This site asks a binder to cover exposed phenylalanine, isoleucine and leucine side chains while accommodating the arginines and small polar groups among them. It lies mostly on the helices of a carrier domain-containing protein from Parafrankia colletiae, and the binder was a nanobody (VHH). All structures and changes in binding described here were computed, not measured.

Target sequence: MPSTPDGPAAGTLTEEALIQIWARVLDRPDIRAGDDFFQVGGHSLLAIRLVREIQAQLNVKISIRTLFRAPMTADLALVIDQASAER

Starting nanobody: QVQLQESGGGLVQAGGSLRLSCAASGRKFSEYIMGWYRQAPGKERELVATIDDDGYKYYADSVRGRFTIARDNAKNTVYLQMNSLNPEDTAVYYCNAVSLEAVDEDSGNYWGQGTQVTVSS

The two are predicted to dock like this:
């Protein structure tokens, strides 16, 4: 049984955390789910910082390549949740 | 440790095309995410397009369908084909290389000096 009976879905919590991390890294309090990191001011320098913040806050290492391929908070949250489940 | 040299900028009329090139020096070009950014006067630098080590491409919405990024690992070069140019594309265009192993902004994140693109109406 791979499922985990929890309260809120893990993806929802992860996405909420990503929105906060993005807002902090981009210095933009108006970040929403569905925003594309690179369309709202992200660039390679901030991408490096973002990956570090995700490691620090969520204890998940993702490659910078992953961010460039999944730059929306919902998509990246799914990738992070899948990586965490496979540990 | 990586030097980037852009070329191909210039003056072009609206509706025209330009092809930018960025030659990279150094080892392991194939392990970098390559990209083009641009900065117009008074504006923040913004991403235009990237191409990763496997060839996956990302484009800003403002250029999608008009610009094409490509890389040639044998020549350590990345290209930006810019078609259907309009005056809003006027900017300094910068080449960027990011190592997949970058841990901070001071190692593994490299920029060229920029090439000017000016689109006249």
């Amino acid at each position: 049984m791979p499922s985990t009976p929890d309260g809120p879905a893990a993806g929802t919590l992860t996405e909420e955390a990503l929105i906060q991390i993005w807002a902090r890294v981009l210095d933009r309090p108006d970040i929403r789910a569905g925003d594309d990191f690179f369309q709202v001011g992200g660039h390679s320098l901030l991408a490096i910082r973002l990956v570090r913040e995700i490691q620090a806050q969520l204890n998940v290492k993702i490659s910078i390549r992953t961010l460039f391929r999944a730059p929306m908070t919902a998509d990246l949250a799914l990738v992070i949740d899948q990586a965490s489940a496979e540990r | 440790q990586v030097q980037l040299q852009e070329s191909g900028g210039g003056l072009v009329q609206a509706g025209g095309s330009l092809r930018l090139s960025c030659a990279a020096s150094g080892r392991k070009f194939s392990e970098y995410i390559m990209g083009w950014y641009r900065q117009a006067p008074g504006k923040e630098r913004e991403l235009v397009a990237t191409i990763d080590d496997d060839g996956y491409k990302y484009y800003a919405d403002s250029v999608r369908g008009r610009f094409t990024i490509a890389r040639d690992n044998a020549k350590n070069t990345v290209y930006l084909q810019m078609n259907s140019l309009n005056p809003e594309d006027t900017a300094v265009y910068y080449c960027n290389a990011v190592s997949l192993e970058a841990v901070d902004e001071d190692s593994g994140n490299y920029w060229g000096q920029g090439t000017q693109v000016t689109v006249s109406s």

Residues are numbered sequentially along each chain, without an antibody numbering scheme. Every swap was in the nanobody, and each variant was built on and compared with the template, the best design up to that point.

The first variant combined V103→K and D104→I in CDR3, where both old residues only grazed the target's I48 and R52. By the model, it was about as likely to bind as the template, which stayed in place. Both new residues hydrogen-bonded to R52 through backbone, a contact that needs no particular side chain.

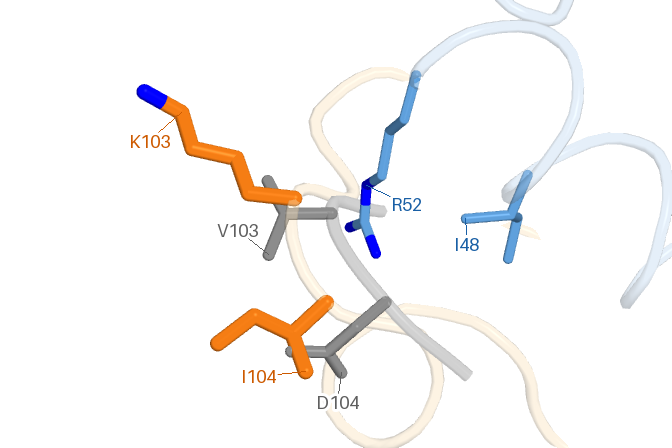
V103→K and D104→I beside the target's I48 and R52, with old side chains gray, new ones orange and target residues blue. Here and below, any dashes link polar atoms that lie close in one sampled model; only those that persist from model to model count as bonds in the text.

Y59→S shortened a CDR2 tyrosine that brushed the target's Q39. The predicted chance of binding hardly moved, and the swap was dropped. Serine had no steady contact, suggesting that the touch on Q39 had mattered little.

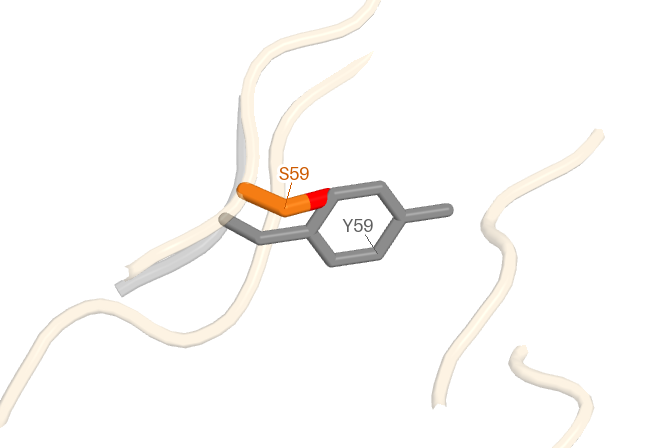
Y59→S, with no target residue close enough to draw.

V103→T put a hydroxyl on the valine lying loosely against the target's I48 and R52. The model rated binding about equally likely, so valine stayed. Threonine, similar in shape, made the same faint contacts, although the binder's Y58 lost its hydrogen bond to the target's Q39.

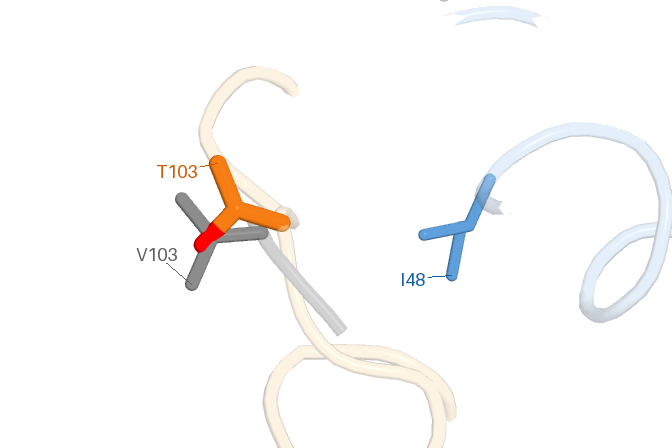
V103→T next to the target's I48.

Y59→V returned to the tyrosine near the target's Q39. This left the computed odds much as they were, and the template was unchanged. Like serine, valine made no lasting contact, so the position appeared to lie outside the working interface.

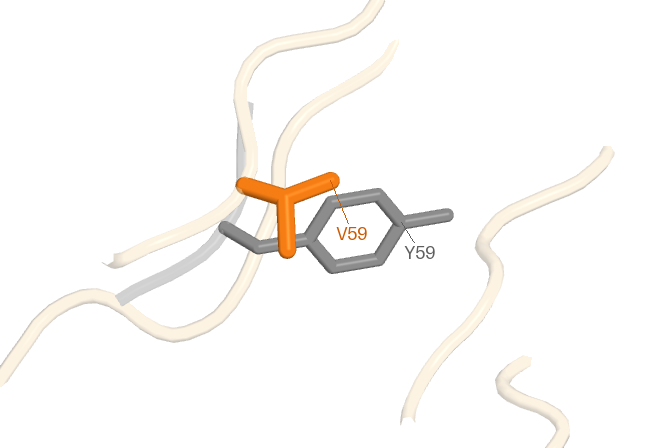
Y59→V, with no target residue in drawing range.

I33→D and D52→A came together. In CDR1, I33 had packed on the target's I64, R65 and F68, while D52 in CDR2 had formed a salt bridge with its R69. The variant was far less likely to bind, by the model, and was discarded. It could not be placed confidently on the target. Burying a carboxylate against hydrophobic residues is a plausible cause, but the two swaps were not separated.

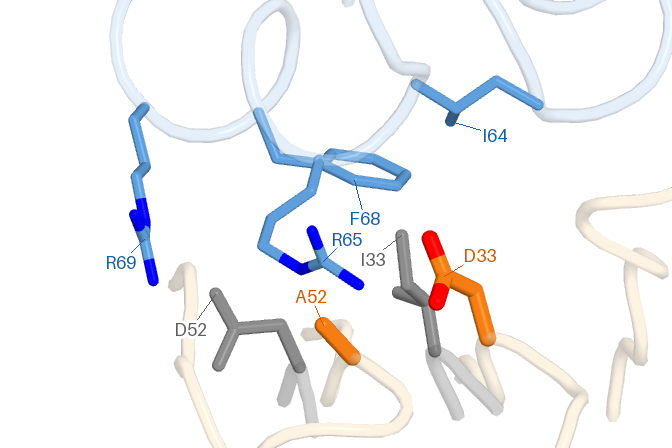
I33→D and D52→A with the target's I64, R65, F68 and R69.

L100→E made an acid of a CDR3 leucine that rested on the target's R65. The model judged this variant more likely to bind, and it became the template. Glutamate packed on I64 and R65 and hydrogen-bonded to the backbone of both, while the binder's E105 lost a salt bridge to the target's R49. A carboxylate can accept bonds from exposed backbone NH groups, as leucine's side chain cannot, which probably explained the gain.

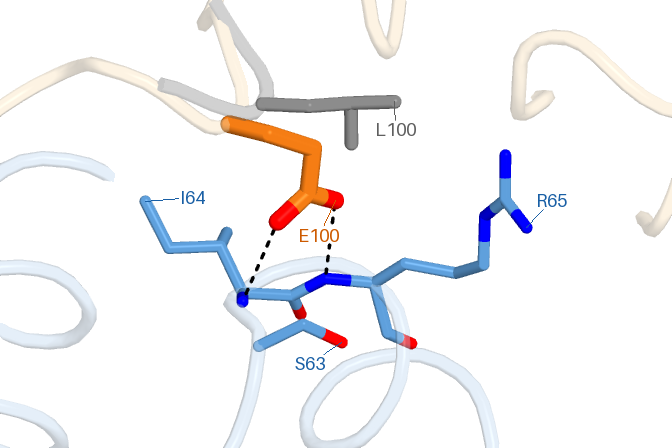
L100→E beside the target's S63, I64 and R65.

D104→L replaced a CDR3 aspartate in faint contact with the target's L45 and I48. Binding became more likely in the model, and the leucine was carried forward. It only skimmed the target's R52, but the binder's V103 now packed on the target's V51, and A102 gained a backbone hydrogen bond to R52. The benefit may have come from the loop resettling. Isoleucine here had brought no gain, though with a second swap and on an earlier template.

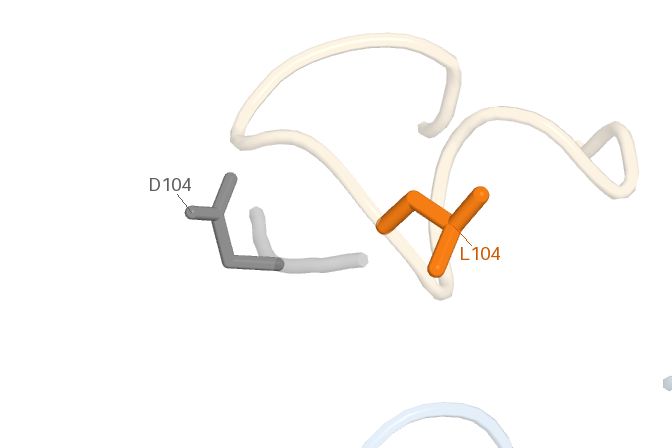
D104→L with the old binder laid onto the new pose and no target residue near enough to draw.

N96→Y enlarged the asparagine at the base of CDR3 that hydrogen-bonded to the target's S44. The predicted likelihood of binding fell sharply, and asparagine was kept. No reliable pose emerged, perhaps because a ring could not fit so close to S44.

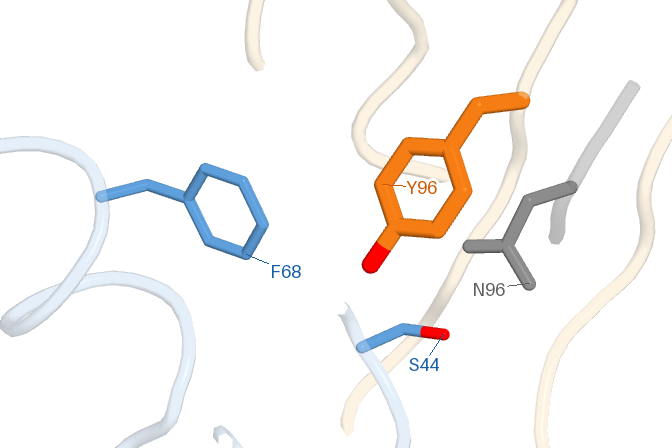
N96→Y with the target's S44 and F68.

D52→K was paired with S99→E. D52 had bridged to the target's R69, and S99 in CDR3 had just reached its I64. By the model, the pair was much less likely to bind, and neither swap was retained. The complex had no dependable arrangement. Lysine may have been repelled by R69, although the new glutamate could also have been responsible.

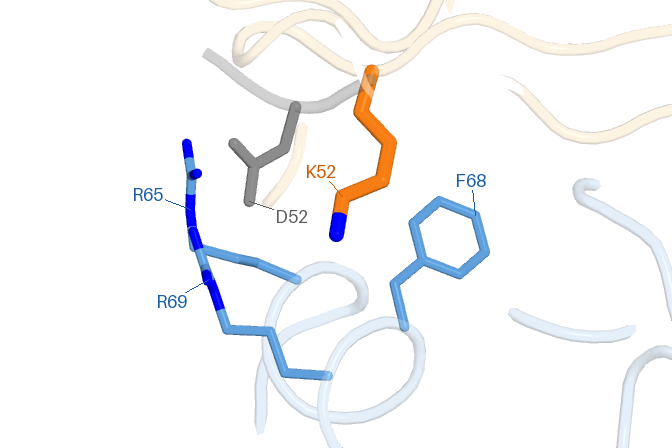
D52→K facing the target's R65, F68 and R69.

D53→Y and E100→V exchanged two acids. D53 in CDR2 had formed a salt bridge with the target's R65, and E100 had packed on its S63 and I64 and bonded to the backbone of I64 and R65. Modelled binding was far less likely, so both acids stayed. Tyrosine found no steady partner, while valine packed on R65 and made a backbone-to-backbone bond with I64. Stripping both charges from around R65 probably hurt, though neither swap could be blamed alone.

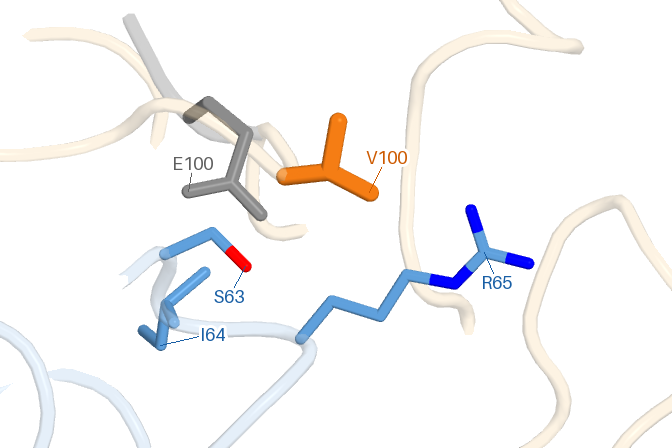
E100→V beside the target's S63, I64 and R65.

D52→G removed the side chain that paired with the target's R69. The variant was roughly as likely to bind, by the model, and the template stood. Glycine made no steady contact, so this salt bridge seemed dispensable, possibly because the binder's D54 also paired with R69. That cast more suspicion on I33→D in the earlier pair.

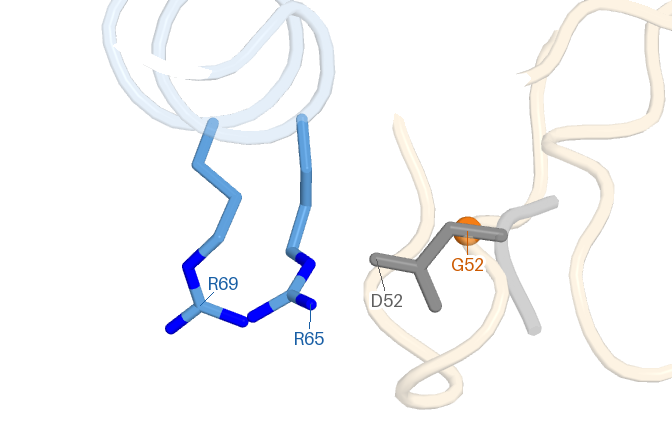
D52→G near the target's R65 and R69.

A102→L and D106→I added hydrophobic bulk to CDR3. A102 had packed on the target's I48 and made a backbone bond to its R52, which D106 only brushed. The model found this variant less likely to bind, and it was set aside. Neither new residue held a contact, and the binder's V103 lost its hold on the target's V51, R52 and I64. One or both swaps apparently displaced the loop.

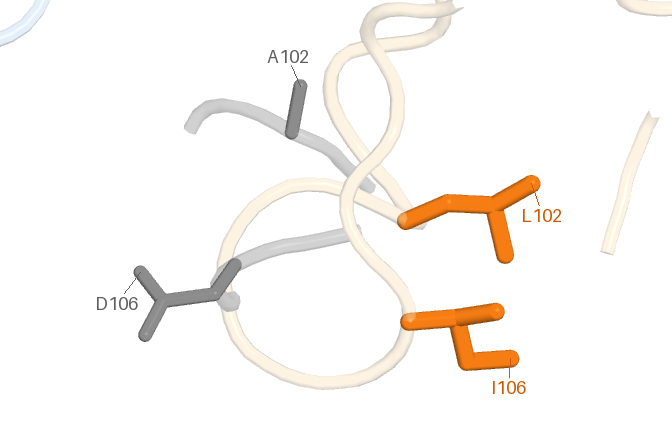
A102→L and D106→I with the old binder laid onto the new pose and no target residue close enough to draw.

N96→H offered a different hydrogen-bonding group in place of the asparagine bonded to the target's S44. Binding was much less likely in the model, and the swap was rejected. Histidine kept the bond and packed on S44, but the binder's N109 lost its own bond to that serine. Together with the tyrosine result, this suggested too little room for a ring.

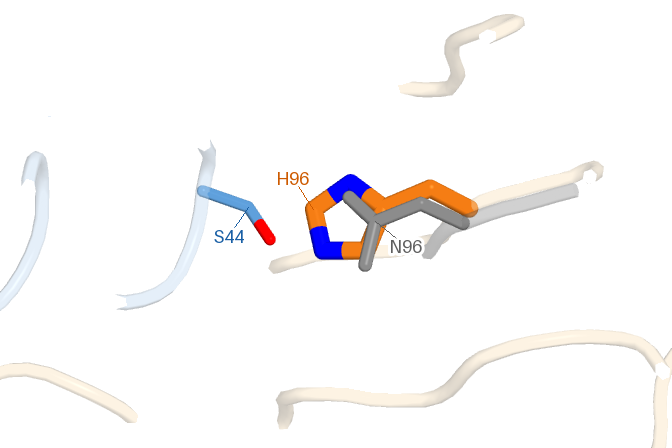
N96→H against the target's S44.

V98→R put a long, charged side chain where a CDR3 valine had packed on the target's I48. The computed chance of binding dropped steeply, and valine remained. The model gave no trustworthy pose, presumably because arginine's charge and length suited this largely hydrophobic hollow poorly.

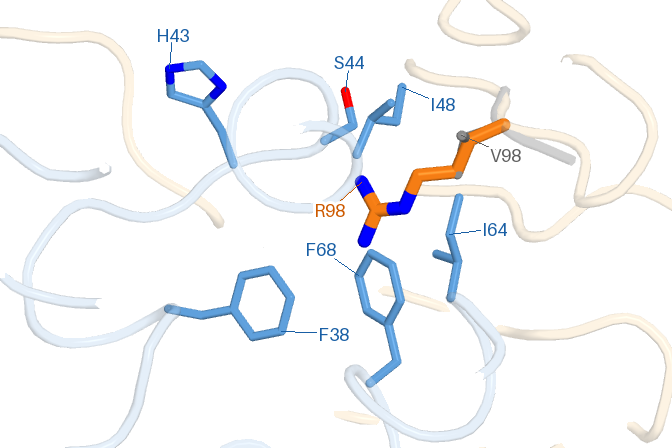
V98→R laid onto the earlier design's pose, among the target's F38, H43, S44, I48, I64 and F68.

I33→F enlarged the isoleucine that lay on the target's I64, R65 and F68. This made binding less likely, by the model, so isoleucine was retained. The ring still packed on R65 and F68 but missed I64, suggesting that shape mattered here as well as hydrophobicity.

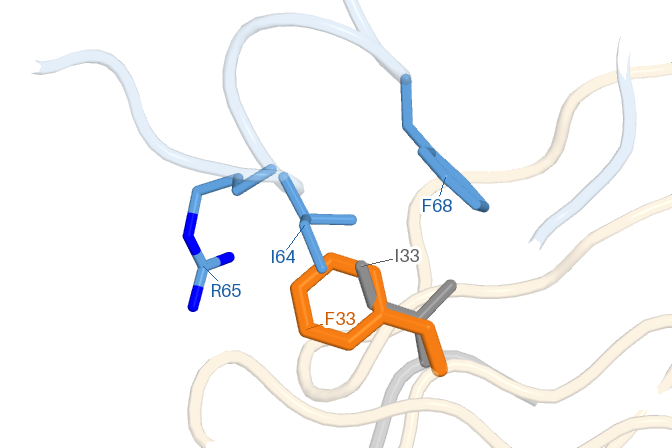
I33→F with the target's I64, R65 and F68.

Y56→H changed the CDR2 ring that packed on the target's R69. The model saw little difference in the likelihood of binding, and tyrosine stayed. Histidine also lay against R69, so either flat ring seemed to serve.

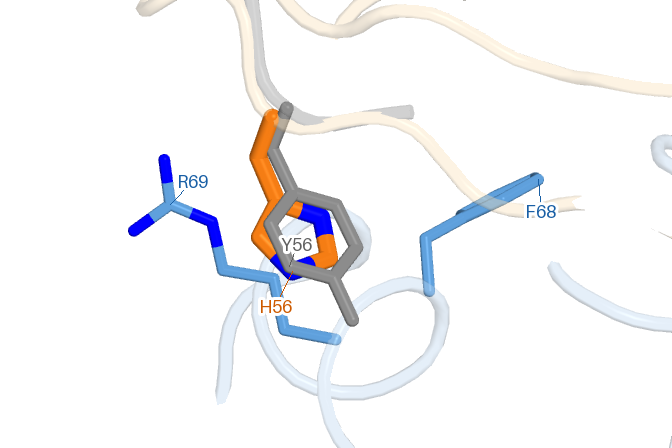
Y56→H near the target's F68 and R69.

V98→L was combined with V103→T. V98 had packed on the target's I48, and V103 had packed on its V51 and I64, with a backbone bond to R52. This variant was more likely to bind, by the model, and took over as the template. Leucine reached the target's S44, I48, I64 and F68, while threonine only grazed I48 and R52. The binder's L104 settled onto the target's I48 and R49, and N96 lost its bond to S44. Better filling of the hollow by leucine was the likeliest reason, since V103→T alone had been neutral, albeit on the starting design.

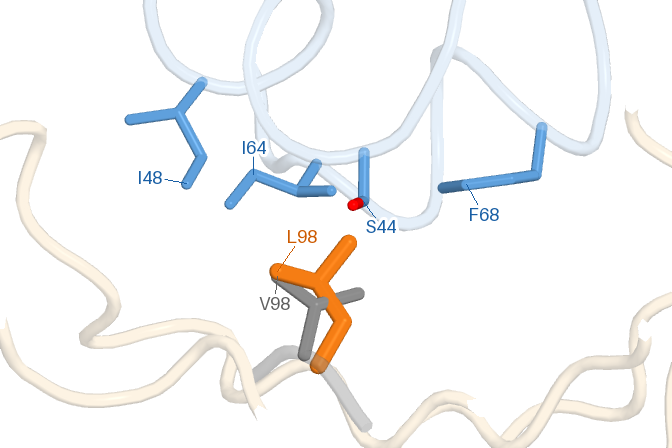
V98→L among the target's S44, I48, I64 and F68.

L98→G deleted the side chain that touched the target's S44, I48, I64 and F68. The variant was far less likely to bind in the model, and leucine was kept. No convincing pose remained, consistent with an emptied hollow and perhaps a floppier loop.

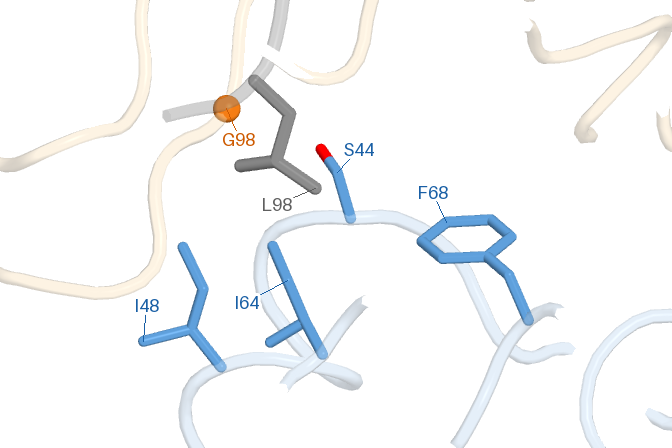
L98→G with the target's S44, I48, I64 and F68.

K28→G trimmed a CDR1 lysine that had no steady contact with the target. The predicted odds of binding were essentially unchanged, as was the template. Glycine made no contact either, as expected away from the interface.

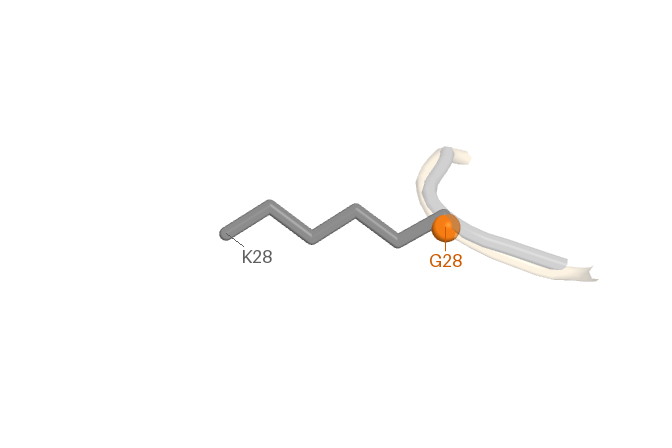
K28→G, with no target residue near enough to show.

The best design overall carried V98→L, L100→E, V103→T and D104→L. By the model, it was far more likely to bind than the starting nanobody, and its interface was predicted with confidence.

Final nanobody: QVQLQESGGGLVQAGGSLRLSCAASGRKFSEYIMGWYRQAPGKERELVATIDDDGYKYYADSVRGRFTIARDNAKNTVYLQMNSLNPEDTAVYYCNALSEEATLEDSGNYWGQGTQVTVSS

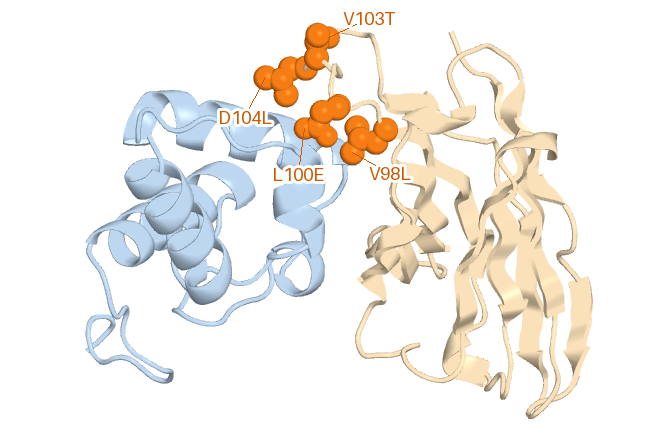
The whole final complex, with the target pale blue, the binder pale orange and side chains that differ from the start shown as orange spheres.

The predictions favored a binder that covered the target's I48, I64 and F68 with well-fitted aliphatic side chains: leucine at binder position 98 and isoleucine at 33. Around the target's R65 they favored acids, with E100 bonding to the backbone and D53 pairing with the charge. Beside the target's S44, the compact N96 did much better than either ring. Leucine was preferred to aspartate at binder position 104, ending up against the target's I48 and R49. The binder's Y37, L47, T50 and Y58 completed the interface but were never varied, while positions 28, 56 and 59 tolerated the swaps tried, and 52 tolerated glycine. The changes to avoid were arginine or glycine at 98, rings at 96 or 33 and, on the weaker evidence of paired swaps, an acid at 33, lysine at 52, added bulk at 102 and 106, and losing both acids near R65.